A binder for this site on GrlR, a negative regulator of type III secretion, had to meet a chemically mixed surface. Greasy side chains lay beside glycine-rich stretches of exposed backbone, with charged groups close by. The problem was how to cover such a surface without crowding it or stranding polar atoms away from water.

The target sequence: MKSGLYRVHFQTPLGSGSGVVFASNGRLWGGDAGMYYVGTYSEEGNNLTADISIDRHTSNAGVTSVFGADQVTIKINGQVDGDNVKASGTSPQAPGITFSAVMSFISE

The starting nanobody: QVQLVETGGGSVQAGDSLTLSCAASERIPSDYVLGWYRQVPGKEREPVAALAVRSDFANYADSVEGRFTISRDNAKNTMYLRMSSLKPEDTAVYYCAAMKAGGFYLTPDYWGQGTQVTVSS

Modelled complex:
Amino acid sequence: MKSGLYRVHFQTPLGSGSGVVFASNGRLWGGDAGMYYVGTYSEEGNNLTADISIDRHTSNAGVTSVFGADQVTIKINGQVDGDNVKASGTSPQAPGITFSAVMSFISE
Amino acid sequence: QVQLVETGGGSVQAGDSLTLSCAASERIPSDYVLGWYRQVPGKEREPVAALAVRSDFANYADSVEGRFTISRDNAKNTMYLRMSSLKPEDTAVYYCAAMKAGGFYLTPDYWGQGTQVTVSS
Repeated sequence: MKSGLYRVHFQTPLGSGSGVVFASNGRLWGGDAGMYYVGTYSEEGNNLTADISIDRHTSNAGVTSVFGADQVTIKINGQVDGDNVKASGTSPQAPGITFSAVMSFISE
Repeated sequence: QVQLVETGGGSVQAGDSLTLSCAASERIPSDYVLGWYRQVPGKEREPVAALAVRSDFANYADSVEGRFTISRDNAKNTMYLRMSSLKPEDTAVYYCAAMKAGGFYLTPDYWGQGTQVTVSS
């Protein structure tokens, strides 16, 4: 997985959205208009695993995660294919929700 | 310009059931998520249940899982929260909401006025 900035598009049973992620040296940081993401990832061949924390970056009322909770941890499994990553994930805070995501490299 | 109106709140005893209704003034678009929130004085509103309009997928907070059921009736533009096995800690003002997804978050576009639920031991 190339180090750098990625666009992310994801789908959940509650809706879809987009964000950005910077990934480098087994760590990642990212966000969207309501949430920030921080975490770690590991690769074995083309297989990607990650552990990500998601929380609000702004304390404005009415915003909540698509998982129905404000603070969420996510476990990710994915496949790296050149500049693209396809992934799926689950969360212990929302065990009935799975999501899918595609990542595309933007820049170093 | 959608208006949401909750009804069905009241005072009950622990172990009782109660059903809340949320009537919408217009049909809610299929890309919306309908939700119930509750608020105890001095705390932020917390999510209770969510229902995706397109798929009818429902999700619940851990504290109400197995006791509460969200549903809707498209013909009446109404959604419901059926609450069973009520506990004193379920005492709160309950709000319905219609929301859109964006990123990993939901943004409520419309809120109801709230309805009080009080559960006595």

All structures and outcomes here came from computation, and experiments might tell a different story. Both chains are numbered sequentially, without an antibody numbering scheme. Every swap was in the binder, and each mutant was compared with the reference, the best design up to that point.

## Mutant 1

Tyr105→Glu reduced predicted binding. This CDR3 tyrosine had covered target Asp32, Ala33, Gly34, Met35 and Val63. The mutant could not be placed reliably, but losing a broad ring and bringing an acid toward Asp32 were both plausible costs.

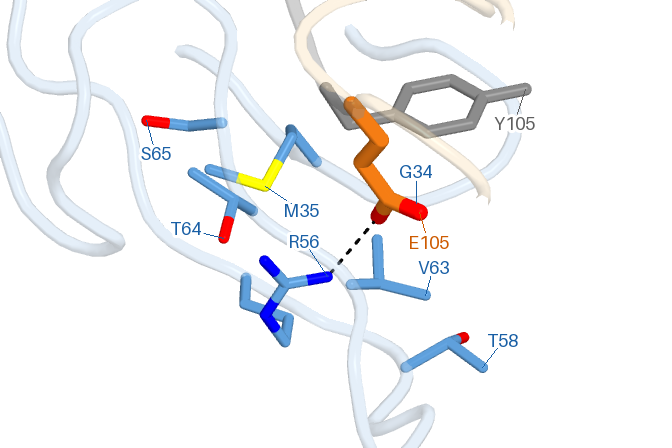
Tyr105→Glu near target Gly34, Met35 and Val63, with the old side chain gray, the new one orange and target residues blue, as in all close-ups. The close-ups each come from a single predicted structure, whose polar contacts are dashed; only those that persist from model to model count as bonds in the text.

## Mutant 2

With Phe57→Tyr and Ala101→Met, computed binding went up. In CDR2, the tyrosine kept phenylalanine's contacts with target Pro13, Leu14 and Ile97. In CDR3, alanine had met only target Gly15, whereas methionine also reached Phe10, Thr12, Ser16 and Val66. That wider coverage may have helped, though neither swap was tested alone. Both entered the reference.

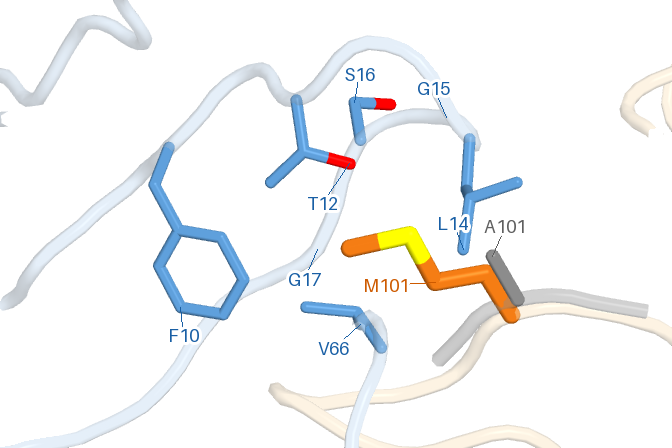
Ala101→Met beside target Phe10, Thr12, Gly15, Ser16 and Val66.

## Mutant 3

Tyr57→Ile made the modelled interface deteriorate. Isoleucine held on to target Pro13 but lost Leu14 and Ile97, and new contacts elsewhere did not compensate. A flat ring apparently spanned these loop residues better than a short, branched chain.

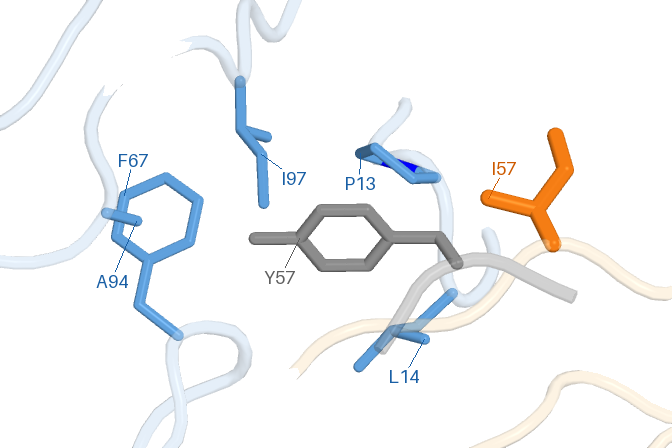
Tyr57→Ile facing target Pro13, Leu14 and Ile97.

## Mutant 4

Ser55→Ile, Tyr57→Trp and Gly103→Ser together reduced predicted binding sharply, leaving no trustworthy complex. Ser55 had hydrogen-bonded to the backbone of target Pro13, which an isoleucine side chain cannot do. The other swaps added bulk where the binder already lay close to the target, so the blame could not be assigned.

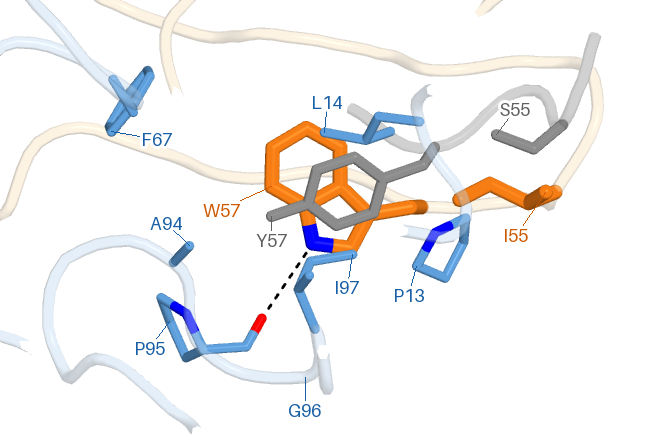
Tyr57→Trp and Ser55→Ile near target Pro13, Leu14 and Ile97.

## Mutant 5

Thr107→Glu improved predicted binding and was carried forward. Threonine had only grazed target Val63, while glutamate rested against it. No salt bridge appeared, so the benefit may have come from the longer carbon chain.

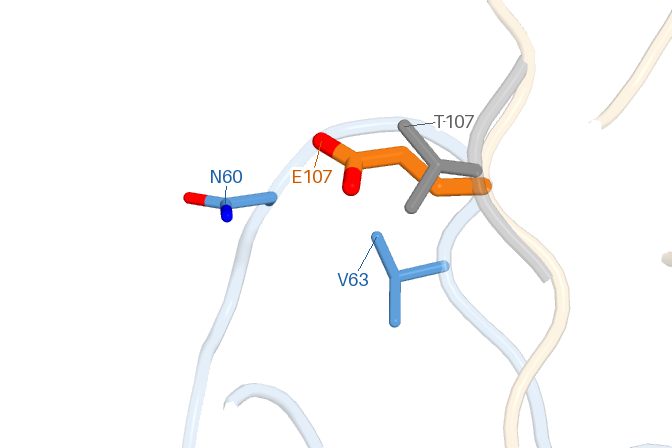
Thr107→Glu beside target Asn60 and Val63.

## Mutant 6

After Phe104→Leu, the modelled interface improved. Leucine kept target Phe10, Ile54 and Val66, gave up Phe67 and Ile74, and picked up Tyr37. The backbone hydrogen bonds to target Asp32 and Val66 survived. The smaller side chain perhaps sat more comfortably in this hydrophobic pocket, and it joined the reference.

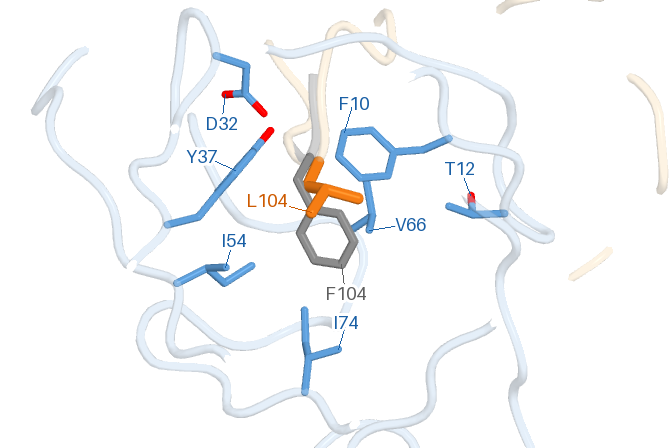
Phe104→Leu among target Phe10, Tyr37, Ile54, Val66 and Ile74.

## Mutant 7

Gly103→Gln sent computed binding far down, and no dependable pose emerged. The glycine had skimmed target Phe10, Gly17, Ser18, Asp32 and Val66. Those light contacts probably marked a tight passage with little room for a side chain, though the loop may also have needed glycine's flexibility.

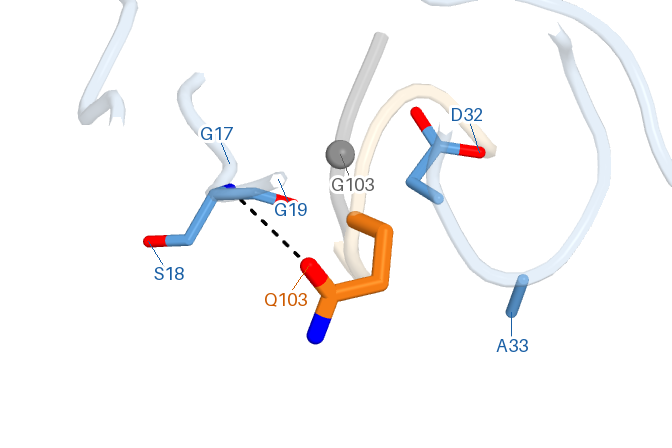
Gly103→Gln near target Gly17, Ser18 and Asp32.

## Mutant 8

Combining Leu104→Gly, Leu106→Asp and Pro108→Asn greatly reduced predicted binding. Leu104 had occupied the pocket, Leu106 had lain against target Thr64 and Val66, and Pro108 had met Gly62. The new arrangement was uncertain, but stripping so much nonpolar surface from CDR3 was a likely cause.

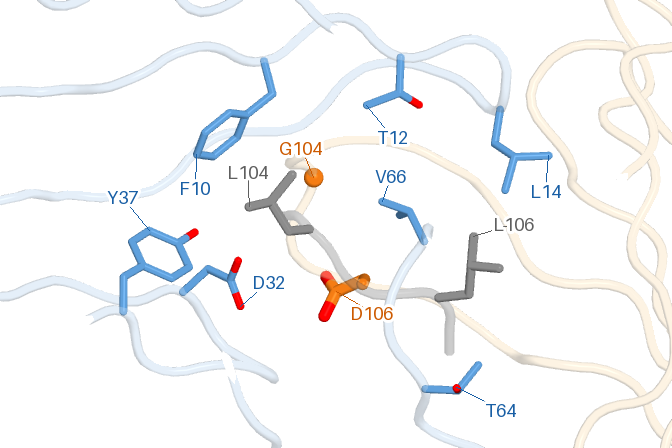
Leu104→Gly and Leu106→Asp laid onto the earlier design's pose, near target Phe10, Tyr37, Thr64 and Val66.

## Mutant 9

With Val33→Ile, Leu104→Ile and Tyr105→Glu, the modelled interface deteriorated badly and no credible pose remained. Val33, in CDR1, had touched target Leu14. Since glutamate at 105 had already been costly alone, this mutant said little about either isoleucine.

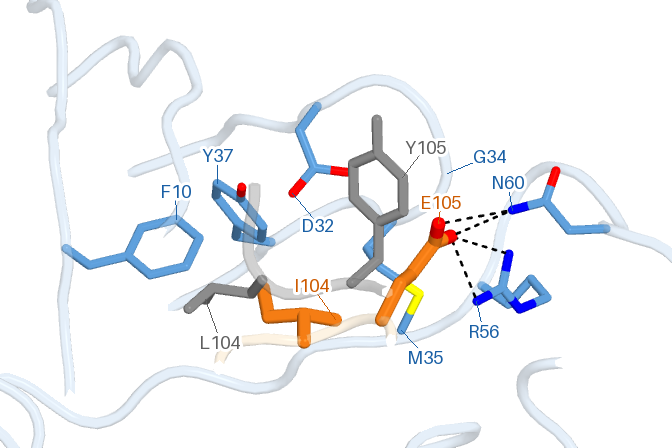
Leu104→Ile and Tyr105→Glu near target Phe10, Asp32, Met35 and Tyr37.

## Mutant 10

Tyr105→Glu, now alone on the updated reference, lowered computed binding steeply. This time there was a pose to inspect. Glutamate formed a salt bridge with target Arg56 and still met Gly34, Met35 and Val63, but it lost the ring's contacts with Ala33 and Asp32 and put its charge near the latter. Binder Glu107 also let go of Val63. The salt bridge evidently could not pay for the lost coverage and likely repulsion.

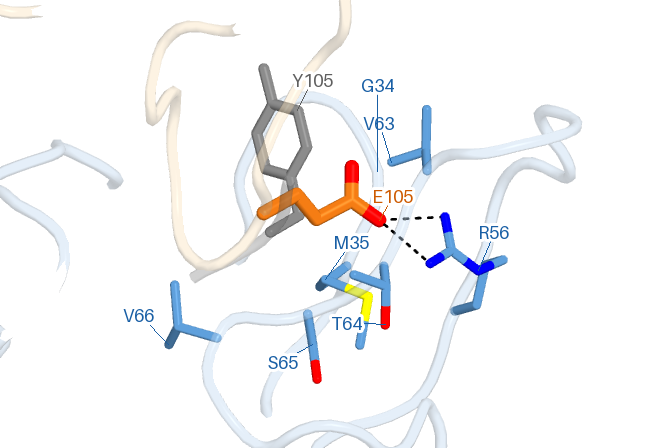
Tyr105→Glu among target Gly34, Met35, Arg56 and Val63.

## Mutant 11

Met101→Asn reduced predicted binding. Methionine had been touching target Thr12, Gly15, Ser16 and Val66, and asparagine retained only Gly15. Binder residues 55, 57 and 105 lost contacts too. A polar amide with no apparent hydrogen-bond partner may have suited this spot poorly.

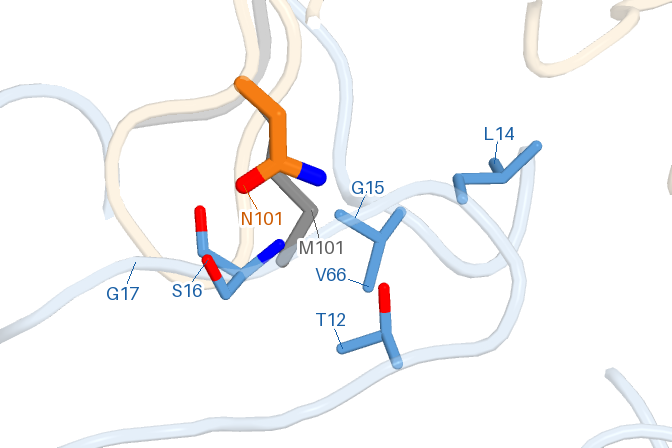
Met101→Asn beside target Thr12, Gly15, Ser16 and Val66.

## Mutant 12

Computed binding went up with Tyr57→Phe, Met101→Ala and Pro108→Val, and all were kept. The first two restored the starting residues, with Phe57 holding the same partners as tyrosine and Ala101 meeting only target Gly15. Valine, unlike proline, has a backbone NH, and it formed a backbone hydrogen bond with target Gly62.

Binder Leu104 also gained target Phe99, and Leu106 gained Leu14, while the binder's Tyr37 and Ser55 lost hydrogen bonds. The new bond at 108 was an attractive explanation, but it was not isolated. Methionine's reach was evidently dispensable here.

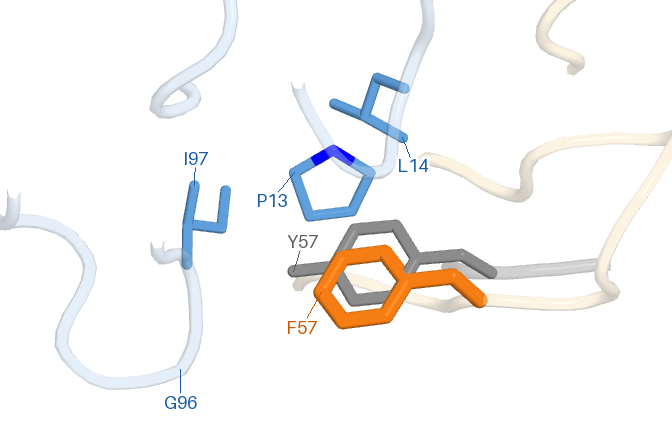
Tyr57→Phe against target Pro13, Leu14 and Ile97.

## Mutant 13

Leu104→Tyr with Glu107→Tyr reduced predicted binding heavily, and the binder could not be positioned with confidence. Leucine had sat among target Phe10, Tyr37, Ile54 and Phe99, where tyrosine would have had to bury a hydroxyl. Replacing the glutamate beside target Val63 might also have contributed.

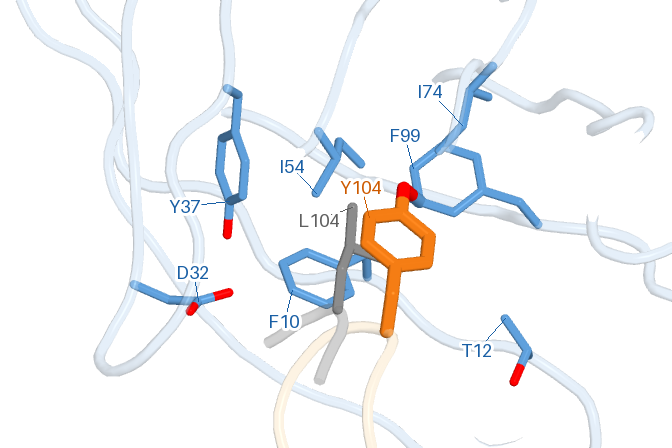
Leu104→Tyr among target Phe10, Tyr37, Ile54 and Phe99.

## Mutant 14

Under Phe57→Tyr, Ala101→Ile and Tyr105→Phe, the modelled interface deteriorated. Both rings kept their partners, and isoleucine added target Leu14 and Val66. Elsewhere, binder Leu104 traded target Phe99 for Val66, and Asn59 traded Ile97 for a hydrogen bond to the Val66 backbone. These contacts did not clearly explain the decline.

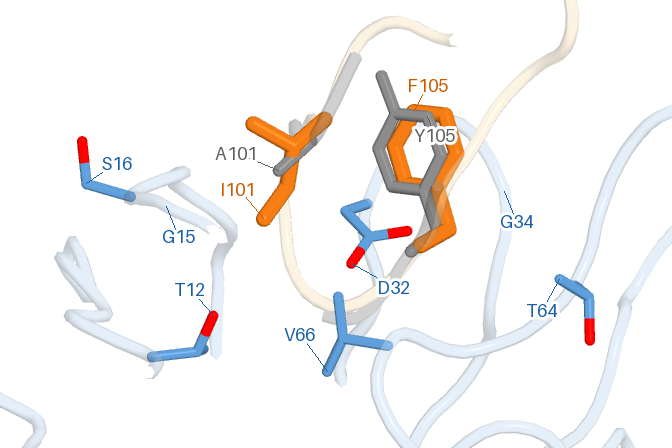
Tyr105→Phe and Ala101→Ile near target Gly15, Asp32, Gly34 and Val66.

## Mutant 15

Gly102→Ser, Leu104→Phe and Leu106→Gly drove computed binding far down. Serine, like glycine, only brushed the target around Ser16 and Gly17. Gly106 kept the backbone bond to target Thr64 but lost Leu14 and Val66. Phe104 shifted toward target Thr12, Phe67, Val72 and Ile74, losing the backbone bond to Asp32, while binder Tyr105 slipped off Asp32 and Ala33. Since earlier references had accommodated Phe104, the other swaps may have helped unseat the loop.

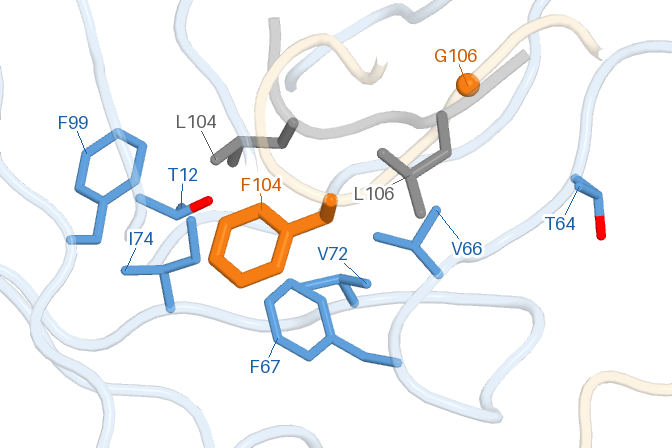
Leu104→Phe and Leu106→Gly, with the old binder laid onto the new pose, near target Thr64, Val66, Phe67 and Ile74.

## Mutant 16

For Phe57→Pro with Leu104→Arg, predicted binding was greatly reduced, and the pose was unresolved. Proline removed the ring spanning target Pro13, Leu14 and Ile97, while arginine put a charge at the position that had filled the greasy pocket. Either could have been enough.

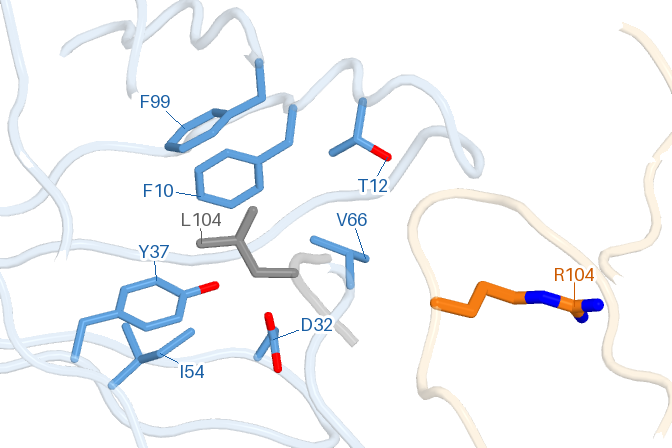
Leu104→Arg laid onto the earlier design's pose, near target Phe10, Tyr37, Ile54 and Phe99.

## What the predictions favored

Mutant 12 was the best design overall, with a confidently modelled interface and predicted binding much improved over the start. Its net swaps were Phe104→Leu, Thr107→Glu and Pro108→Val.

The final sequence: QVQLVETGGGSVQAGDSLTLSCAASERIPSDYVLGWYRQVPGKEREPVAALAVRSDFANYADSVEGRFTISRDNAKNTMYLRMSSLKPEDTAVYYCAAMKAGGLYLEVDYWGQGTQVTVSS

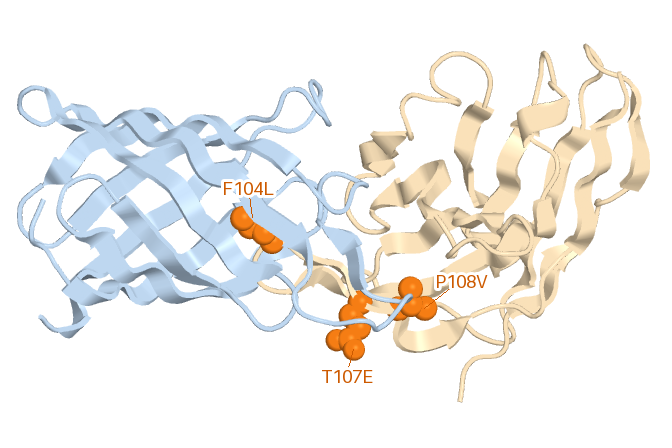
The final complex, with the target pale blue, the binder pale orange and side chains that differ from the start as orange spheres.

The predictions favored an interface carried by CDR3. Leucine at 104 filled the pocket of target Phe10, Tyr37, Ile54 and Phe99, tyrosine at 105 covered Asp32 through Met35, and leucine at 106 met Leu14 and Val66. The backbones of binder residues 104, 106 and 108 hydrogen-bonded to target Val66, Thr64 and Gly62, respectively. Glutamate suited 107, and a nonpolar alanine or methionine suited 101. Outside CDR3, a phenylalanine or tyrosine ring at 57 spanned target Pro13, Leu14 and Ile97, and framework Glu44 kept its starting salt bridge with target Arg56.

The clearest things to avoid were an acid at 105, a bulky replacement for Gly103, asparagine at 101 and isoleucine at 57. Polar groups at 104 and loss of the leucine at 106 also looked unfavorable, although these appeared only alongside other swaps.